# Fitting a nanobody to a galectin

How does a protein grip a surface where aromatic rings sit among charged side chains and exposed backbone? This site on a galectin, a sugar-binding protein, poses that problem: a binder must cover nonpolar faces without leaving polar groups stripped of both water and partners. All structures here are model-generated, and the effects on binding are predicted from them, not measured.

Target sequence: MAGSFNVPHRTSLPEGIRVGTVLRIRGLVPDKAGRFYVNLLCSEEPGSDAALHFNPRLDESTVVFNSLERGTWGAEERGSGIPFQRGQPFDVLLIATEDGFKAVIADSEYHHFRYRIPPGRVRALEVGGDLQLELVKIF

Starting nanobody: EVQLVESGGGLVQPGRSLTLSCAASGSISRYSIMGWYRQAPGKQRELVAAINIWGTGYADSVKGRFTISRDNAKNSIYLQMNSLRPEDTALYYCARNDYSDAPFAYWGQGTQVTVSS

Structure prediction before any mutation:
């Protein structure tokens, strides 16, 4: 069985995210998937702020990027097109740059999300929704 | 559509207790975060307590005094508020967030808690 992660999946990031940190998420989009997400959370407790909500939406043919502060979603940012297909594997890099998170999907830059919350506040990564998760790696 | 109905608010003296209830209609995913938020006049809305499949979380100002709990059979969450202080005076909202449905957060209409001598 390739990929044995239960979803939702969480990884602790006790030292936060620095410029140059790369988060790699690989998996498979199920045949009937609607959406999945990767959250960079400011606490391991429920209700925490999200420095990044990365939300591929097969049902809207786009990827939505946002933040969550004190229970309120910020302004949505949407990339062009949907670099995911139902029934197909995917490979996502979320790269912390000097001024934002760069999303690279299938080796192609997709979107750059400028920081709204300092990346050093991040304490956890969560992956959930409609995906079969195969790899989560931080380097 | 999810509807959230709060109850249990009121006027109480400092040091007393109240229990807030929030009944949800509709299906609630195991991935949902249910929580209580509050907003005092002239202040930003703040998280009070939240609960998900992993556990519970509390604002520092209420730790040790407030307890959130969940009854899945009744599709409800509760906030037990002990040792109430005047600073706890606020409109308390029940909320549901589902990361798969962002930005669609669901909020109740709120229940007023007033702590005064």
């Amino acid at each position: 069985m390739a990929g044995s992660f239960n979803v939702p999946h969480r990884t602790s990031l006790p030292e936060g995210i620095r410029v140059g940190t790369v988060l790699r998420i690989r998996g498979l989009v199920p045949d009937k998937a609607g959406r999945f997400y990767v959250n960079l959370l400011c606490s391991e407790e429920p209700g925490s702020d999200a420095a990044l909500h990365f939300n591929p939406r097969l049902d809207e043919s786009t990827v939505v990027f946002n933040s969550l502060e004190r229970g309120t979603w910020g302004a949505e940012e949407r990339g062009s097109g949907i670099p995911f297909q139902r029934g197909q594997p995917f490979d996502v890099l979320l790269i912390a740059t000097e001024d934002g998170f760069k999303a690279v999907i299938a080796d192609s830059e997709y979107h750059h999300f400028r920081y709204r919350i300092p990346p050093g506040r991040v304490r956890a990564l969560e992956v959930g929704g409609d995906l079969q998760l195969e790899l989560v790696k931080i380097f | 559509e999810v509807q959230l109905v709060e109850s249990g608010g009121g006027l109480v003296q400092p040091g007393r207790s109240l229990t807030l209830s929030c009944a949800a209609s509709g299906s609630i995913s195991r991935y949902s975060i249910m929580g209580w938020y509050r907003q005092a006049p002239g202040k930003q809305r703040e998280l009070v307590a939240a609960i998900n499949i992993w556990g519970t979380g509390y604002a520092d100002s209420v730790k040790g005094r407030f307890t959130i709990s969940r009854d899945n059979a009744k599709n409800s969450i509760y906030l037990q508020m002990n040792s109430l202080r005047p600073e706890d005076t606020a409109l308390y909202y029940c909320a549901r967030n589902d990361y798969s449905d962002a930005p669609f957060a669901y909020w109740g209409q709120g229940t007023q808690v007033t702590v005064s001598s």

Numbering runs sequentially along each chain and follows no antibody scheme. The nanobody meets the target with its framework and its three binding loops, CDR1 to CDR3. Each mutant is made from, and compared with, the best design so far, called the template.

## Ala50→Tyr + Phe104→Ser

What happens when CDR2 gains a ring and CDR3 loses one?

Result: The calculation strongly disfavors the pair. Binder Ala50 rests on target Pro46, while binder Phe104 has no consistent partner. The mutant cannot be placed reliably, so crowding by tyrosine is only one possible cause.

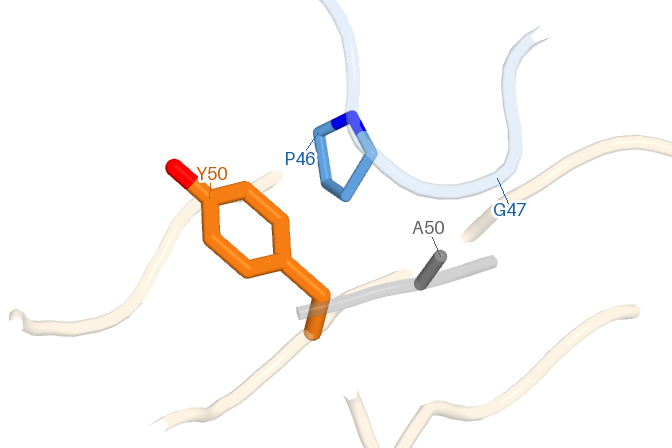
Ala50→Tyr beside target Pro46 and Gly47, with the old side chain gray, the new one orange and target residues blue. In every panel, a dashed line is a polar contact in that particular model; a bond that most other predictions lack is treated as absent in the text.

## Ile33→Thr + Tyr99→Ser

How do two smaller, hydroxyl-bearing side chains fare?

Result: This mutant comes out far behind in the prediction. In the template, Ile33 meets target Pro46, and Tyr99 lies against target Tyr37, Asn39, His53 and Trp73. No dependable arrangement emerges for the mutant. Lost packing is a plausible reason, though the two substitutions cannot be separated.

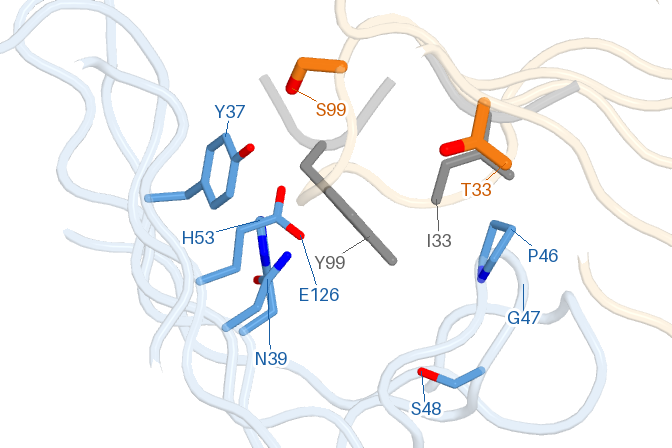
Ile33→Thr + Tyr99→Ser laid onto the template's pose, near target Tyr37, Asn39, Pro46 and His53.

## Thr56→Ser

Does removing a methyl group from CDR2 matter?

Result: The prediction is essentially unchanged, and the template stays. Threonine only grazes target Glu45 and Pro46, and serine still brushes Pro46, so the methyl appears to contribute little.

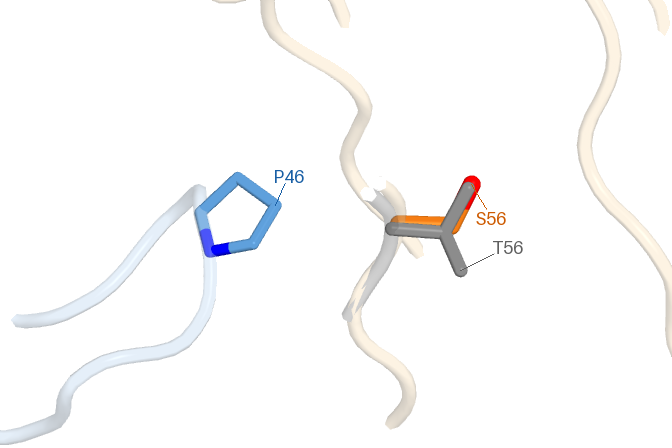
Thr56→Ser beside target Pro46.

## Thr56→Met

What about a long, nonpolar side chain in the same place?

Result: It comes out about level and is not kept. Methionine merely skims target Pro46, apparently finding nothing to fill. Elsewhere, binder Arg30 loses its hydrogen bond to the backbone of target Val7.

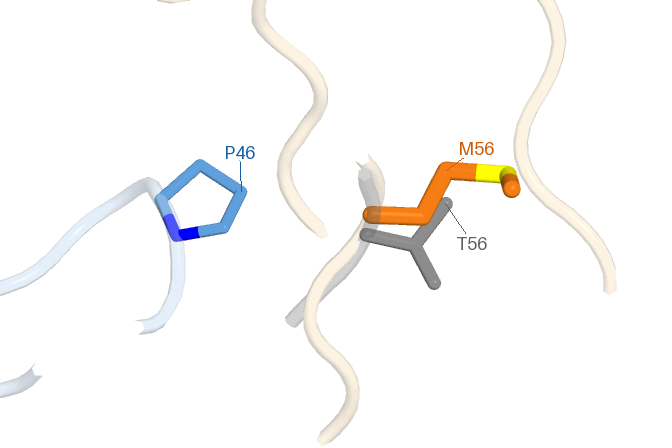
Thr56→Met beside target Pro46.

## Tyr99→Arg

What follows when a positive charge replaces this CDR3 ring?

Result: The mutant is expected to be a weaker binder. Tyrosine's packing against target Tyr37, Asn39, His53 and Trp73 gives way to a salt bridge with target Asp130 and a hydrogen bond to the backbone of target Arg35, whose like charge lies close. The nanobody shifts, and its new contacts seem not to repay the loss of the ring.

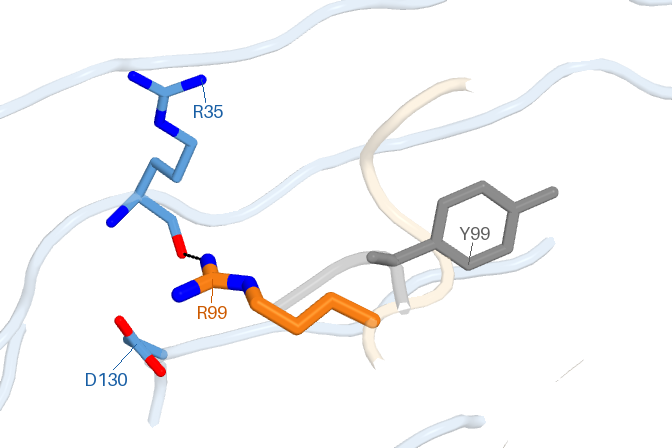
Tyr99→Arg near target Arg35 and Asp130, with the old binder laid onto the new pose.

## Thr56→Glu + Asn97→Gln

How does an acid in CDR2 combine with a longer amide in CDR3?

Result: The pair is favored by the calculation and becomes the template. Before and after, position 56 only brushes target Glu45 and Pro46, and position 97 target Trp73. Some contacts elsewhere disappear, including the bond from binder Arg30 to target Val7, so the contacts do not explain the gain.

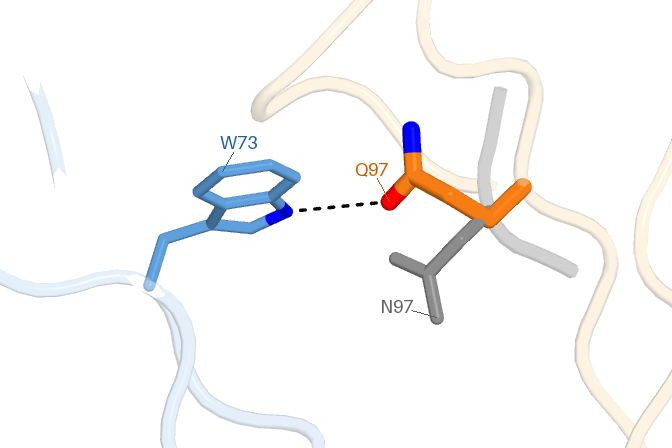
Asn97→Gln beside target Trp73.

## Ile51→Val + Asp101→Lys

What comes of trimming a CDR2 side chain while reversing a CDR3 charge?

Result: A stronger binder is expected, and both substitutions are carried forward. Position 51 stays at the fringe of target Pro46. Aspartate grazes target Arg35, whereas lysine has no lasting partner. Binder Tyr31 gains packing against target Tyr37 and a hydrogen bond to the backbone of target Gly129, and the Arg30 bond returns. The benefit may be indirect, and could come from either substitution.

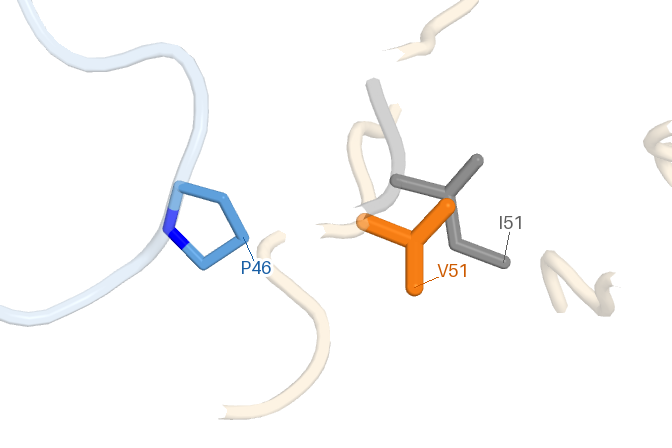
Ile51→Val beside target Pro46.

## Lys101→Gln

Does neutralizing that lysine make a difference?

Result: The calculation has no real preference, so lysine stays. Neither side chain holds a steady contact with the target, which suggests that positive charge is not essential here.

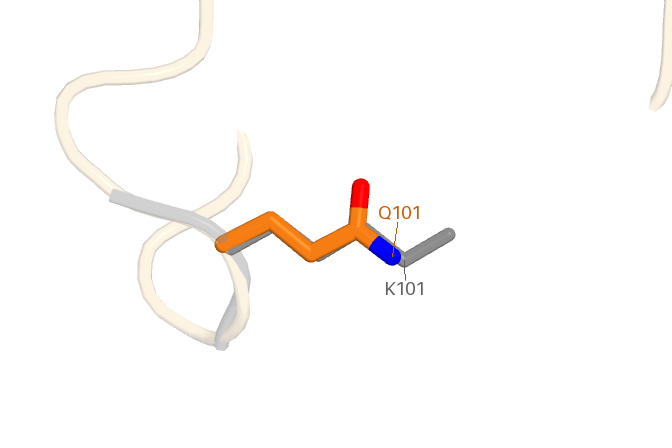
Lys101→Gln, with no target residue near enough to draw.

## Phe104→Leu

How does a branched aliphatic side chain compare with this CDR3 ring?

Result: Leucine comes out ahead in the prediction and joins the template. Phenylalanine hardly reaches target Trp73, but leucine settles against it. Its shape may suit the indole ring better, enough to outweigh another loss of the binder's Arg30 hydrogen bond.

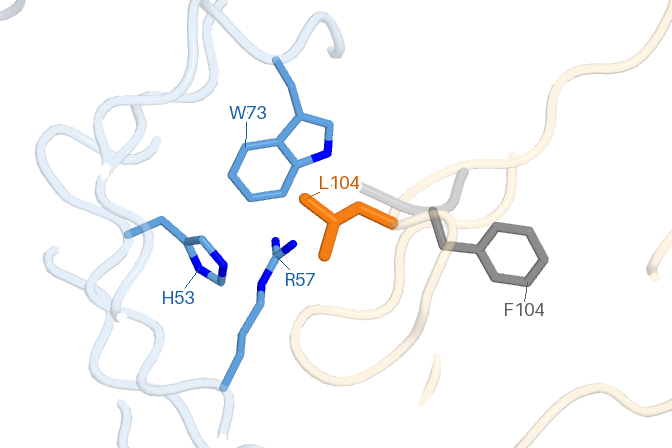
Phe104→Leu with target His53, Arg57 and Trp73.

## Trp54→Glu + Gln97→Phe

What if CDR2 trades a ring for an acid, and CDR3 an amide for a ring?

Result: The exchange is disfavored by the calculation. Binder Trp54 covers target Pro8, Arg10 and Glu126, whereas glutamate offers a salt bridge to Arg10. In this template, Gln97 hydrogen-bonds to target Trp73 and the Gly71 backbone; phenylalanine instead leans on target Leu68 and Gly71. Either the lost aromatic cover or the lost hydrogen bonds could be responsible.

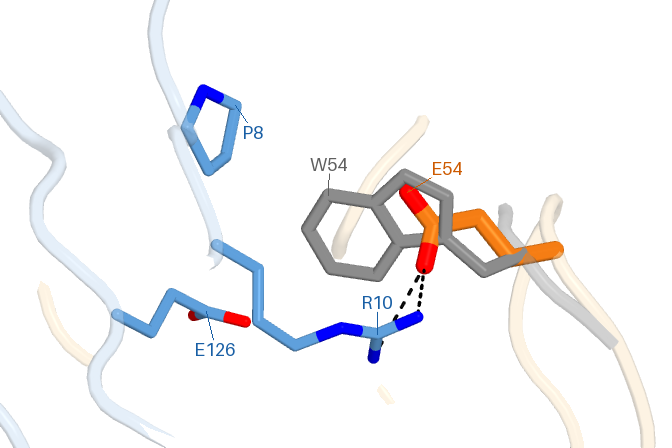
Trp54→Glu with target Pro8, Arg10 and Glu126.

## Ser100→Tyr + Ala105→Tyr

What do two more tyrosines do in CDR3?

Result: A much weaker binder is expected. Position 100 leaves target Tyr37 for Gly129 and Asp130, hydrogen-bonding to the latter, and position 105 goes from grazing target Trp73 to packing against it. However, binder Gln97 loses its hydrogen bonds to target Gly71 and Trp73. The added rings may displace interactions worth more than those they create.

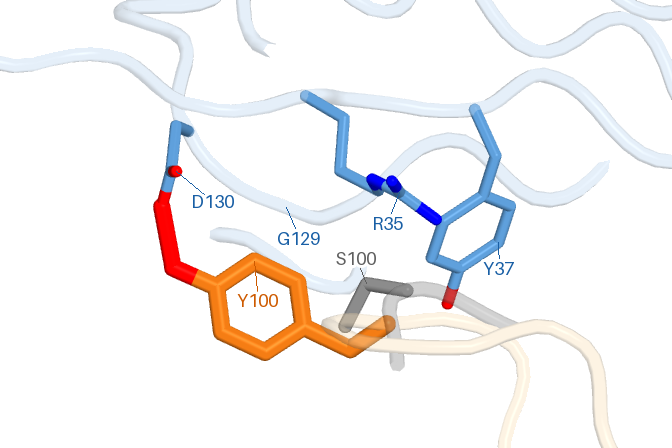
Ser100→Tyr with target Arg35, Tyr37, Gly129 and Asp130.

## Ala50→Pro

How does proline behave at the start of CDR2?

Result: It falls far behind in the prediction. Alanine sits against target Pro46, but the mutant has no trustworthy placement. Proline restricts the backbone and lacks an amide hydrogen, so it may distort the strand supporting this loop.

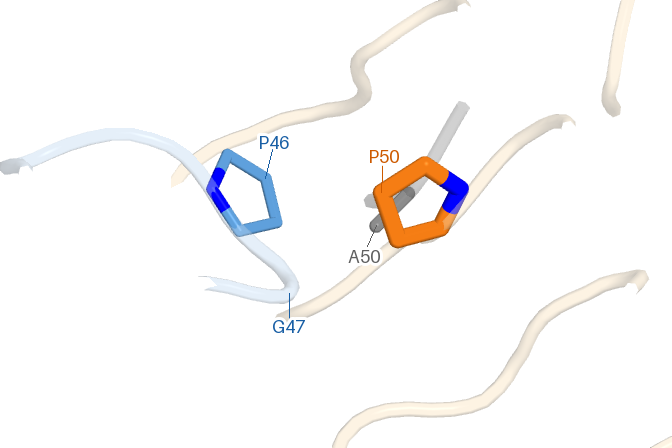
Ala50→Pro beside target Pro46 and Gly47.

## Tyr58→Thr

What is the effect of shrinking this CDR2 tyrosine?

Result: Predicted binding is about the same, and tyrosine is retained. Both residues touch target Glu45 only lightly. Binder Arg30 regains its bond to target Val7 without evident benefit.

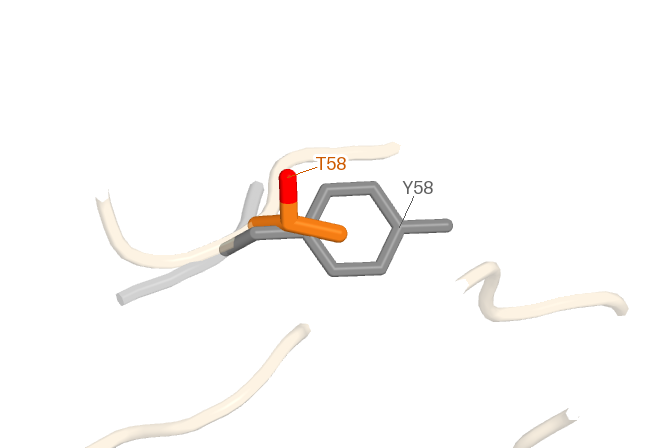
Tyr58→Thr, with no target residue within drawing range.

## Ile33→Thr + Asn52→Glu

Where does a hydroxyl in CDR1 plus an acid in CDR2 lead?

Result: The calculation gives roughly a tie, leaving the template in place. Position 33 remains marginal to the interface. Glu52 keeps asparagine's packing against target Pro46 and adds a salt bridge to target Arg10 and a hydrogen bond to the target's Gly47 backbone. It also approaches target Glu126, and that repulsion may cancel the gains.

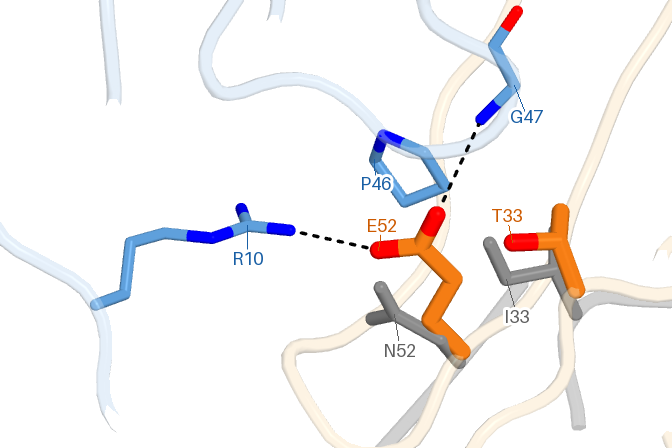
Ile33→Thr + Asn52→Glu with target Arg10, Pro46 and Gly47.

## Glu56→Asp + Ser100→Pro

What happens with a shorter acid in CDR2 and a proline in CDR3?

Result: This mutant is heavily disfavored by the calculation. Position 56 still skims target Glu45 and Pro46, and position 100 still meets target Tyr37. Elsewhere, binder Leu104 parts from target Trp73, and binder Tyr37 from target Arg70. Proline may reshape CDR3, although its effect is not isolated.

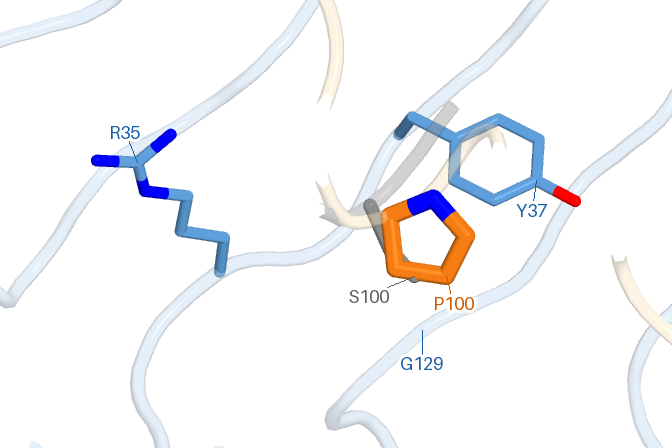
Ser100→Pro with target Arg35, Tyr37 and Gly129.

## Val51→Gly

Does it matter if this CDR2 side chain is removed altogether?

Result: Glycine comes out behind in the prediction. Both residues scarcely reach target Pro46, so the contacts offer no explanation. Valine may support the nanobody's own fold, which flexible glycine could loosen.

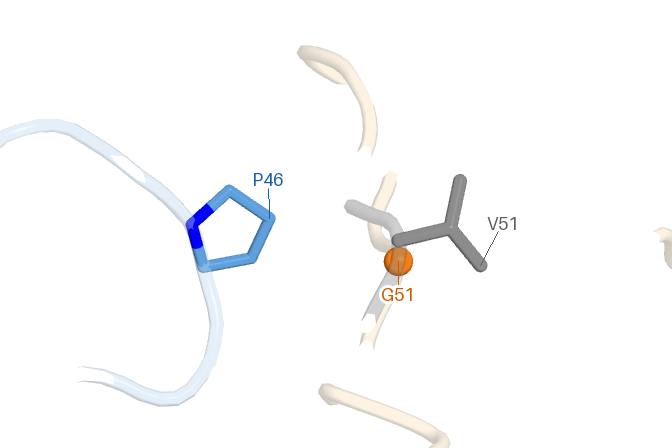
Val51→Gly beside target Pro46.

## Tyr99→Val

How does a compact hydrophobic residue compare with tyrosine here?

Result: Weaker binding is expected, so tyrosine remains. Valine keeps the contacts with target Tyr37 and Trp73 but not with Asn39. It probably covers less of this surface than a broad, flat ring can.

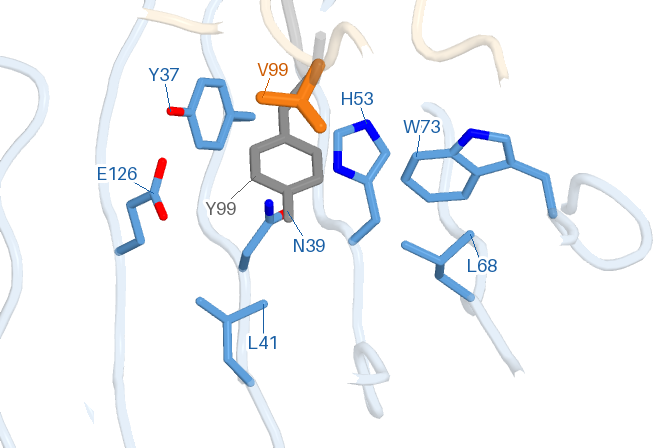
Tyr99→Val among target residues including Tyr37, Asn39, His53 and Trp73.

## Ser100→Leu

What does leucine do in place of this CDR3 serine?

Result: The calculation favors it, and it enters the template. Serine contacts target Tyr37, while leucine also reaches target Arg35 and Gly129 and hydrogen-bonds to Arg35 through its own backbone. Binder Ala102 gains a backbone hydrogen bond to target Arg57 and packing against Trp73. These gains appear to outweigh the contacts that binder Tyr99 loses with target Asn39, and binder Leu104 with target Trp73.

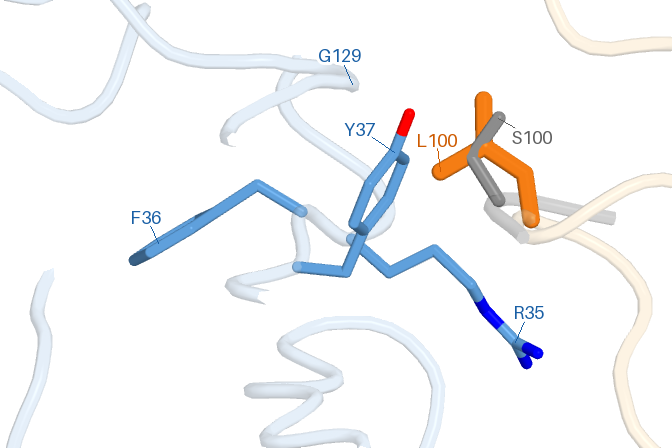
Ser100→Leu with target Arg35, Phe36, Tyr37 and Gly129.

## Ile51→Val + Thr56→Glu + Asn97→Gln + Ser100→Leu + Asp101→Lys + Phe104→Leu

The best design overall carries these six substitutions. It comes out far ahead of the starting nanobody in the prediction, with a confidently modelled interface.

Final sequence: EVQLVESGGGLVQPGRSLTLSCAASGSISRYSIMGWYRQAPGKQRELVAAVNIWGEGYADSVKGRFTISRDNAKNSIYLQMNSLRPEDTALYYCARQDYLKAPLAYWGQGTQVTVSS

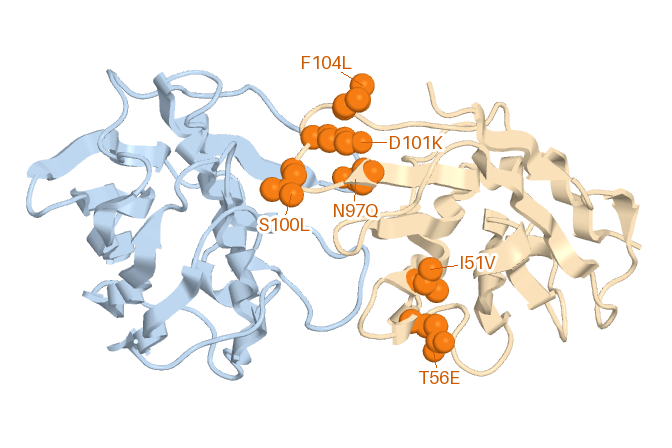
The final complex, with the target pale blue, the binder pale orange and the substituted side chains as orange spheres.

## What does this target want from a binder?

The predictions favor a CDR3 that fits closely around target Tyr37 and Trp73. At binder position 99 they prefer tyrosine to arginine or valine, and single substitutions support leucine at both 100 and 104, although Leu104 no longer packs against Trp73 in the final model. Binder Gln97 offers that tryptophan a hydrogen bond, but is never tested alone.

Outside CDR3, the favored design places the aromatic Tyr31 and Trp54 against target Pro8, and the small Ala50 and Asn52 against target Pro46. Framework residues meet the target loop from Arg70 to Thr72. Binder positions 56, 58 and 101 appear more tolerant of change.

The predictions argue against proline at 50 and glycine at 51. Less conclusively, since they come in pairs, they also discourage tyrosine or proline at 100 and glutamate at 54. No substitution that itself forms a new salt bridge comes out ahead, so such a bridge looks a poor exchange for aromatic packing here.